Changing a minibinder against serine acetyltransferase

The target was serine acetyltransferase from Actinomycetota: MTRFLSRLLATQWHALRLYRLSTRFDAHGHNRTAGILLLMGKFISGIEIVHGASIGRGTVFIHGNGIVIGPGVVIGSNCRIFHNVTLGSRDGVSYPSVGDDVTLYPGAVVLGAVNLGDHCVVGANAVVLQDVGPSQIFAGNPARLIGTVPS

The starting binder was: MDEELKEDLKELLVEEYGDELSEELLEKAEKAIDKDIENGEIEVVALKFAAGFLFIPAYKDGDEEEVERFVEAIANAESIEEIIEVLEEFA

The two are predicted to dock like this:
């Protein structure tokens, strides 16, 4: 019983699986059905993935609630995206591009035509308004380079 | 096209549940996908997959009989209303 309830309530996993299902329907011309699946994910989990966003395989949400991923966002593979992360736009047109193996810690905000390089790390509550190079660690508001990830 | 969607969903079914469900249940689920797509019930098949994602993991580890009952019930559902009834029964 307790394990059943904890698995049913692991809503960040459900939201991601619903997103991946939605891409199958979208790829075959069923855009409305894809949109409905994304809406279900949002209501179940508090994770908003706007129709049009691209999320690579192996990328996962950790806790997940409060994540917002805008329609033009591209996220690579094997990323870790914590709760309350915002990937959005400042002009309604330009959205972040996130590489592979990126970690976005809780509350990070990435806005606009920003490229996050592979293996980079964005610290908790950081506000990223400029490109982050591969393996760089950015923190603060506005976010600045504070280190690098060991190879 | 819906034929490509049908095959894509069958691939997804095996990818997600090939190690979890018996071959008999997988065949029943595949036939249900065929029927729903052929009848134009796109939202029905989508909701069936969504229901599976929520409930099948919750029954895993010691409730394999309940998983079998759930999968059979959801596969046999023919409308969104019937799917909701299944979810209410198994919740």
């Amino acid at each position: 019983m307790t394990r059943f309830l904890s698995r049913l309530l692991a809503t960040q996993w459900h939201a991601l699986r619903l997103y991946r299902l939605s891409t199958r329907f979208d790829a075959h011309g069923h855009n409305r059905t894809a949109g409905i699946l994304l809406l279900m994910g949002k209501f179940i989990s508090g994770i908003e993935i706007v129709h049009g966003a691209s999320i690579g395989r192996g990328t996962v949400f950790i806790h997940g609630n409060g994540i917002v991923i805008g329609p033009g966002v591209v996220i690579g593979s094997n990323c870790r995206i914590f709760h309350n992360v915002t990937l959005g736009s400042r002009d309604g047109v330009s959205y972040p591009s996130v590489g592979d193996d990126v970690t976005l810690y809780p509350g990070a905000v990435v806005l606009g035509a920003v490229n996050l390089g592979d293996h980079c790390v964005v610290g908790a509550n950081a506000v990223v308004l400029q490109d982050v190079g591969p393996s760089q660690i950015f923190a603060g508001n506005p976010a600045r380079l504070i280190g690098t990830v060991p190879s | 096209m819906d034929e490509e969607l049908k095959e894509d969903l069958k691939e997804l079914l095996v990818e997600e549940y090939g190690d979890e469900l018996s071959e008999e249940l997988l065949e029943k689920a595949e036939k249900a996908i065929d029927k729903d797509i052929e009848n134009g019930e796109i939202e029905v098949v989508a909701l069936k997959f969504a229901a599976g994602f929520l409930f099948i993991p919750a029954y895993k580890d010691g409730d394999e009989e309940e998983v079998e009952r759930f999968v059979e019930a959801i596969a046999n559902a023919e409308s969104i209303e019937e799917i909701i009834e299944v979810l209410e029964e198994f919740a």

Nothing was measured in a lab, so every structure and outcome here is a computational prediction.

The first design put I42R/Y59H into the starting template. In binder helix 3, I42 rested against target F25, H30 and T33, and Y59 against target F4. The calculation strongly disfavored the pair. R42 hydrogen-bonded to target H30 but left F25 and T33, while H59 only grazed target R7. Losing nonpolar contact at both ends of the helix probably explained the drop.

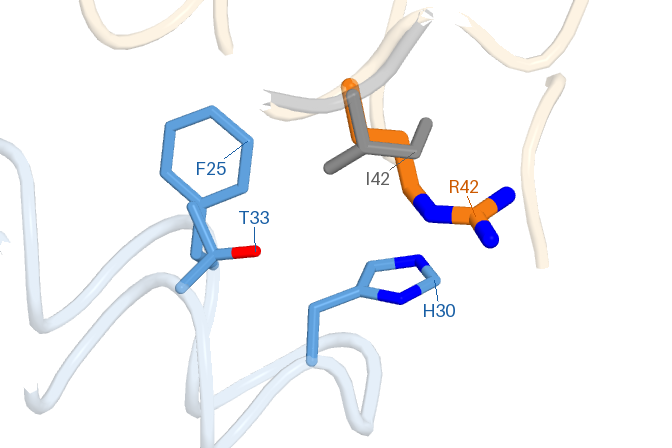
I42R near target F25, H30 and T33, with the old side chain gray, the new one orange and target residues blue. Dashes in these pictures mark polar contacts in a single prediction; a bond that most other predictions lack is treated as absent in the text.

Next came D8N/A50G. D8, in binder helix 1, formed a salt bridge with target R24 and a hydrogen bond to H28, while A50 in helix 3 brushed target L18, L21, L37 and M40. This was expected to hurt badly. N8 hydrogen-bonded to R24 without the charge pairing, and G50 no longer reached L37 or M40. Glycine also tends to loosen helices, so either change could have been responsible.

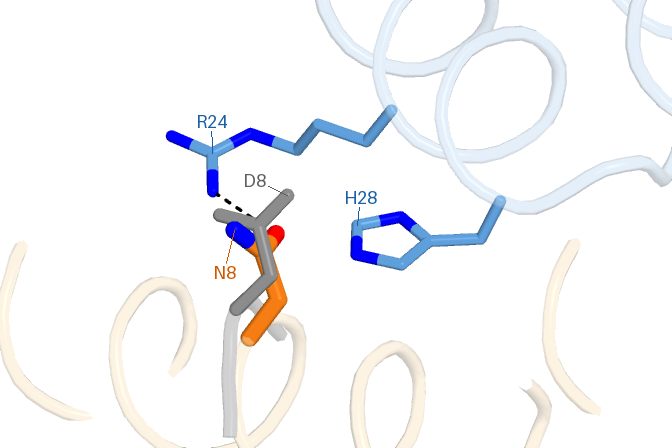
D8N beside target R24 and H28.

D8N/V45A combined the same change at D8 with a trim of helix 3 residue V45, which leaned on target F25. It was heavily disfavored. No reliable binding pose emerged, leaving no new contacts to interpret.

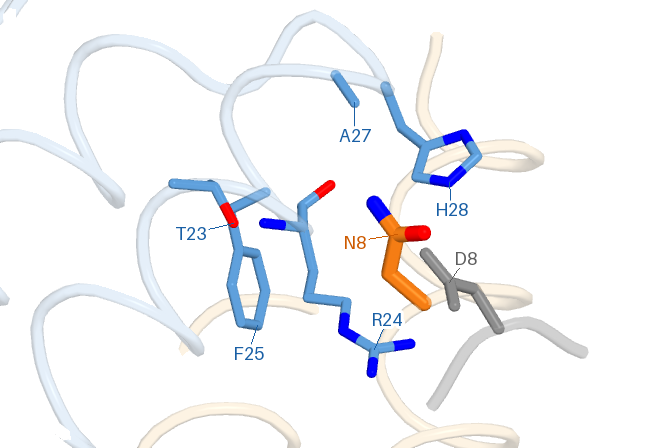
D8N laid onto the template's pose, near target R24, F25 and H28.

L47F/L54I changed two helix 3 leucines that touched target M40 and H14, respectively. The calculation favored this design, and it became the template. F47 reached target I36 as well as M40, and I54 stayed on H14. Binder A50 and F55 also settled against target M40 and L8. Broader hydrophobic coverage was a plausible reason, though neither change was tested alone.

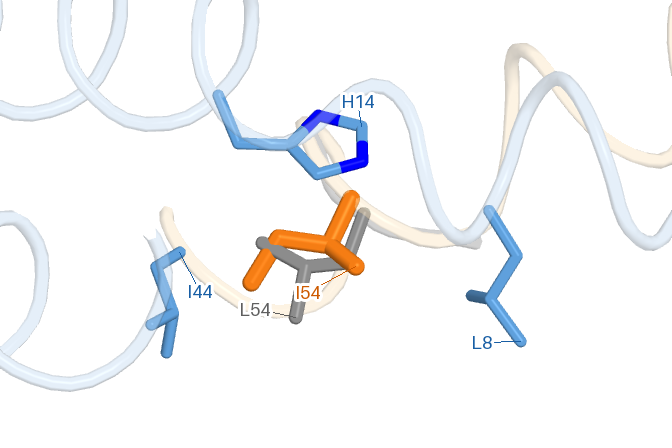
L54I among target L8, H14 and I44.

D2N/A46Y/F53Y/I54N followed. Binder loop residue D2 hydrogen-bonded to target H30, A46 lay against target F25 and L37, F53 against target R17 and L21, and I54 against target H14. The set was expected to hurt a great deal. N2 and Y53 held no steady contacts, and N54 shifted to target R17. Y46 added target T33, but binder I42, E43 and V45 each lost a contact, suggesting that the tyrosine crowded its neighbors.

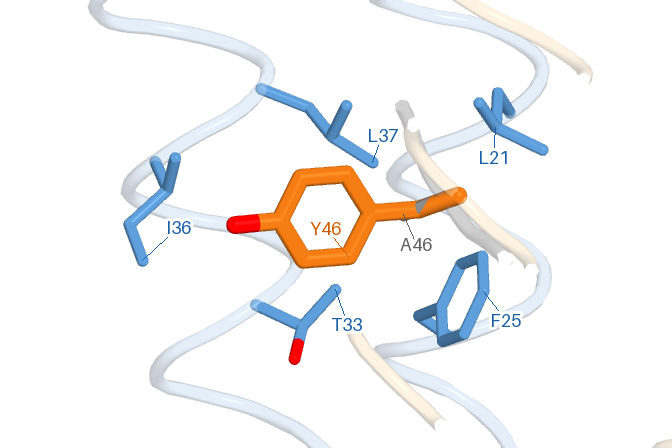
A46Y with target F25, T33 and L37.

In Y17M/V67L, binder Y17 in helix 1 had only skimmed target R17, and V67 in helix 4 had no lasting target contact. These changes were expected to help, and both entered the template. M17 lay against R17, while L67 still made no steady contact. Binder M1 and L5 gained contacts with target H28 and R24, although binder D8 and D61 each lost a salt bridge. Flexible methionine may have fitted along the arginine better than a rigid ring.

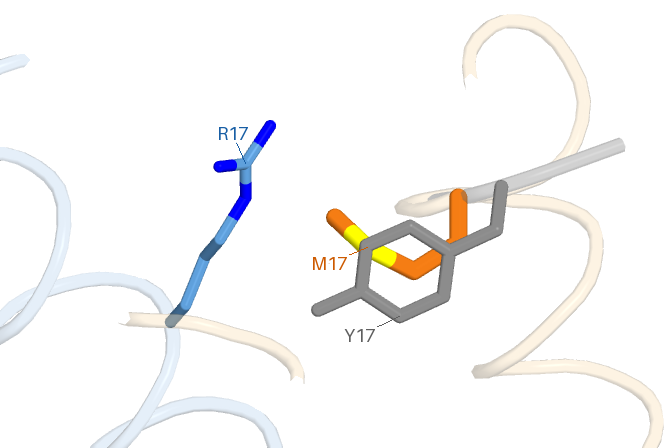
Y17M beside target R17, with the old binder laid onto the new pose.

F55I/E72D replaced a helix 3 ring touching target L8 and a helix 4 glutamate with no steady partner. The calculation was essentially indifferent, so the template stayed. I55 hardly reached L8, which suggested that this contact was dispensable.

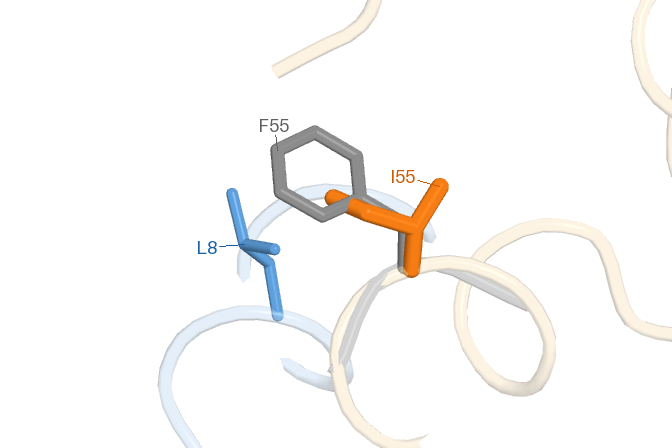
F55I next to target L8.

Then came D8Y/A50W/A58Q/F90L. Binder D8 hydrogen-bonded to target R24 and H28, A50 touched target M40, A58 in helix 3 sat against target F4 and L8, and F90 in helix 5 grazed F4. The design was strongly disfavored and could not be placed confidently on the target. Large side chains may not have fitted the two alanine sites, but there were no contacts to confirm that.

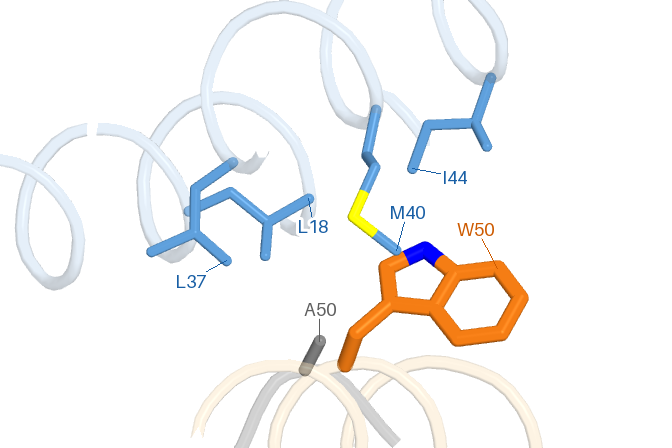
A50W among target L18, L37, M40 and I44.

E15D/E16K altered two helix 1 glutamates. E15 formed salt bridges with target R24 and R57, and E16 with target R17. The pair was expected to hurt. Those bridges disappeared, probably because aspartate was too short and lysine put a positive charge beside an arginine.

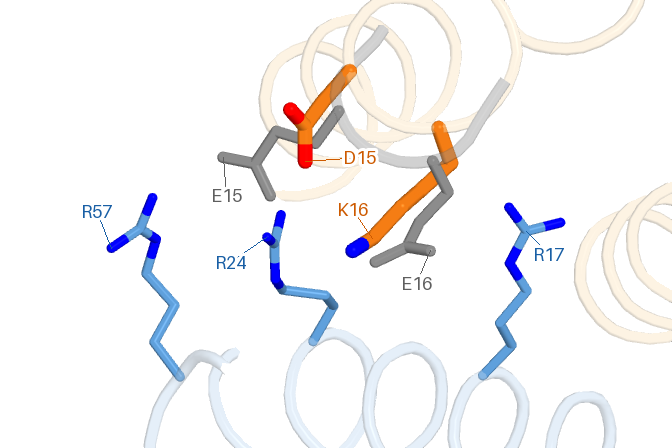
E15D and E16K with target R17, R24 and R57.

E11D/A58V shortened a helix 1 residue that just reached target R24 and enlarged the alanine facing target F4 and L8. The calculation disfavored it by a wide margin, and no trustworthy pose resulted. As with A58Q, a lack of room was a possible cause, though unproven.

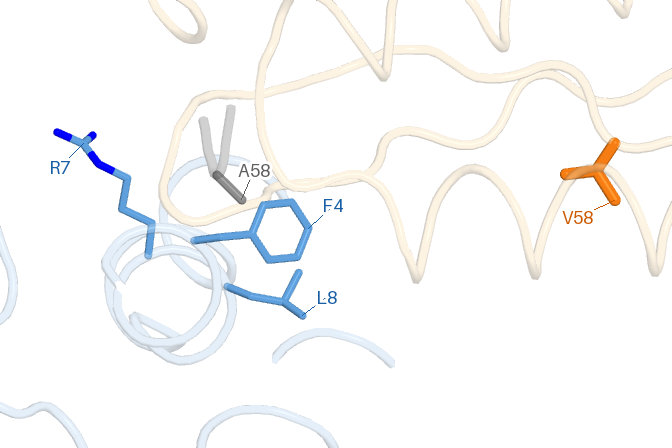
A58V laid onto the template's pose, near target F4, R7 and L8.

M17Y/I54L restored two starting residues, where binder M17 touched target R17 and I54 touched target H14. The reversal was disfavored. Y17 again made only glancing contact, whereas L54 kept H14 and added target L8. That fitted a benefit from methionine, without separating the two changes.

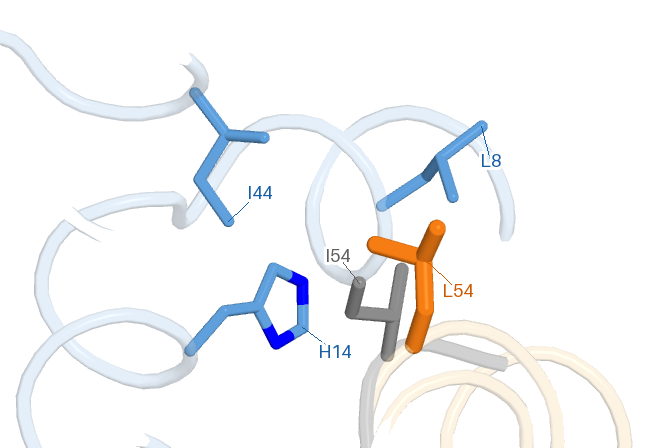
I54L among target L8, H14 and I44.

L12Y/M17Y/F49M/I54F involved both contact helices. L12 in helix 1 lay across target R20, L21 and R24, while binder M17, F49 and I54 touched target R17, L21 and H14, respectively. Together the changes were expected to hurt. Y12 hydrogen-bonded to the R17 backbone but left R24, Y17 scarcely met R17, and M49 and F54 kept their partners. Binder F47 lost target I36 and M40, so a shift in helix 3 may have contributed.

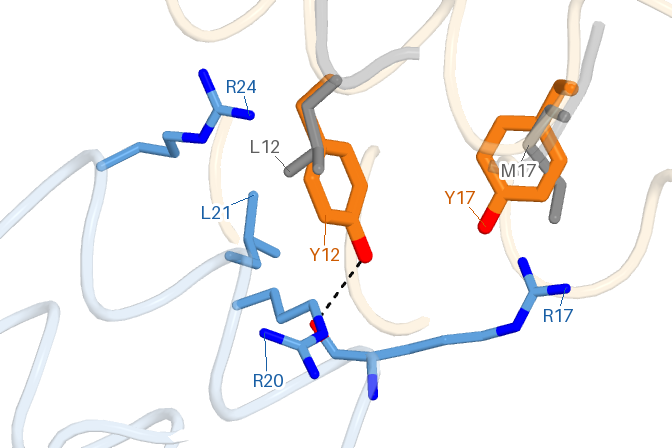
L12Y and M17Y with target R17, R20, L21 and R24.

L12I/F53L changed that same leucine along with F53, which rested on target R17. The calculation disfavored this design. L53 kept R17 and added target L21, but I12 retained only target R24, and binder E15 lost its bridge to that arginine. Isoleucine, branching close to the backbone, probably covered the patch less well.

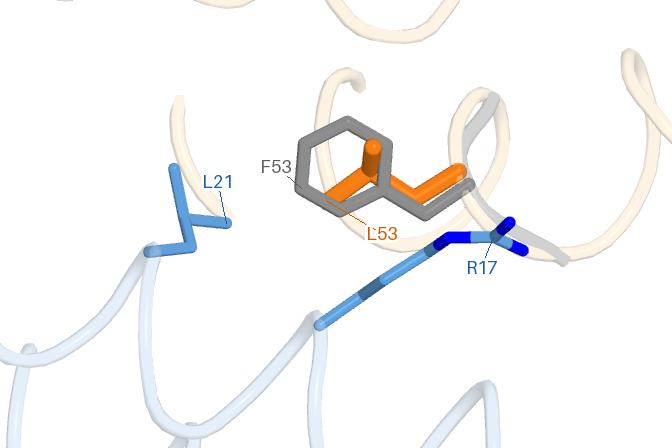
F53L beside target R17 and L21.

In L12F/F55I/G62V/E66K, binder L12 had spanned target R20, L21 and R24, and F55 had touched target L8. Loop residue G62 and helix 4 residue E66 had no steady partners. The combination was expected to help and became the template. F12 kept the leucine's partners, V62 reached target R3, I55 skimmed L8, and K66 remained unengaged. Binder D8 and E20 gained salt bridges with target R24 and R17. The added loop contact and charge pairing may have mattered, but no single change could be credited.

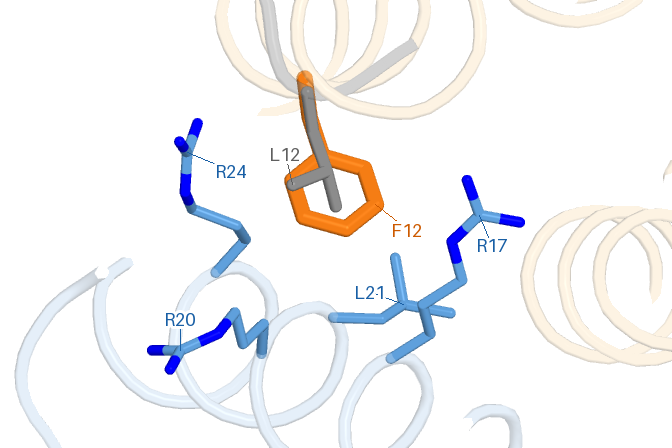
L12F with target R17, R20, L21 and R24.

D2L/I42Q replaced the binder aspartate that hydrogen-bonded to target H30 and the isoleucine nestled against target F25, H30 and T33. It was expected to hurt severely. Neither new residue held a steady contact, and binder V45 and F53 lost target F25 and L18, respectively. As with I42R, a polar side chain at position 42 seemed poorly suited to the surface around F25.

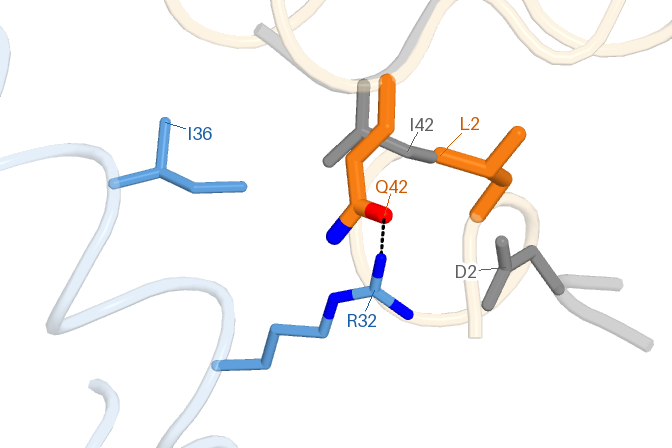
I42Q and D2L near target R32 and I36, with the old binder laid onto the new pose.

The best design carried L12F/Y17M/L47F/L54I/F55I/G62V/E66K/V67L and was strongly favored over the start: MDEELKEDLKEFLVEEMGDELSEELLEKAEKAIDKDIENGEIEVVAFKFAAGFIIIPAYKDVDEEKLERFVEAIANAESIEEIIEVLEEFA

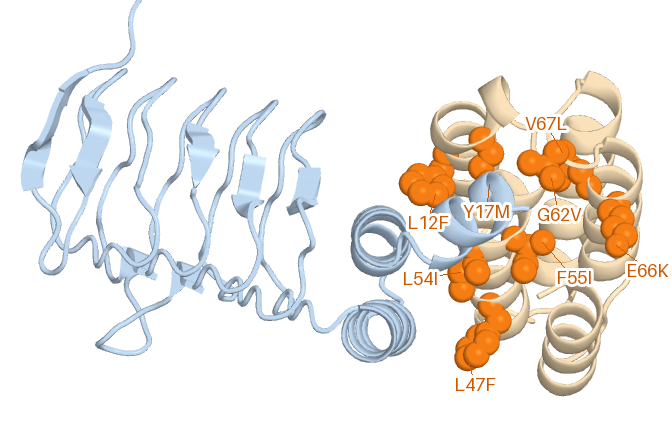
The final complex, with the target pale blue, the binder pale orange and side chains that differ from the start as orange spheres.

Since changes always came in groups, the preferences at single positions are inferences. Along binder helix 3, the predictions favored a hydrophobic face: I42, V45 and A46 around target F25, F47 on target I36 and M40, F49 and F53 on target L21, and I54 on target H14. Further along, binder A58 and Y59 covered target F4, and V62 met target R3.

On binder helix 1, they favored acidic D8, E15, E16 and E20 facing target R24 and R17, with phenylalanine or leucine at position 12 and methionine at 17. They disfavored designs that made binder position 42 polar, enlarged the alanines at 46, 50 or 58, or neutralized, shortened or reversed the charge of the acids paired with the target's arginines.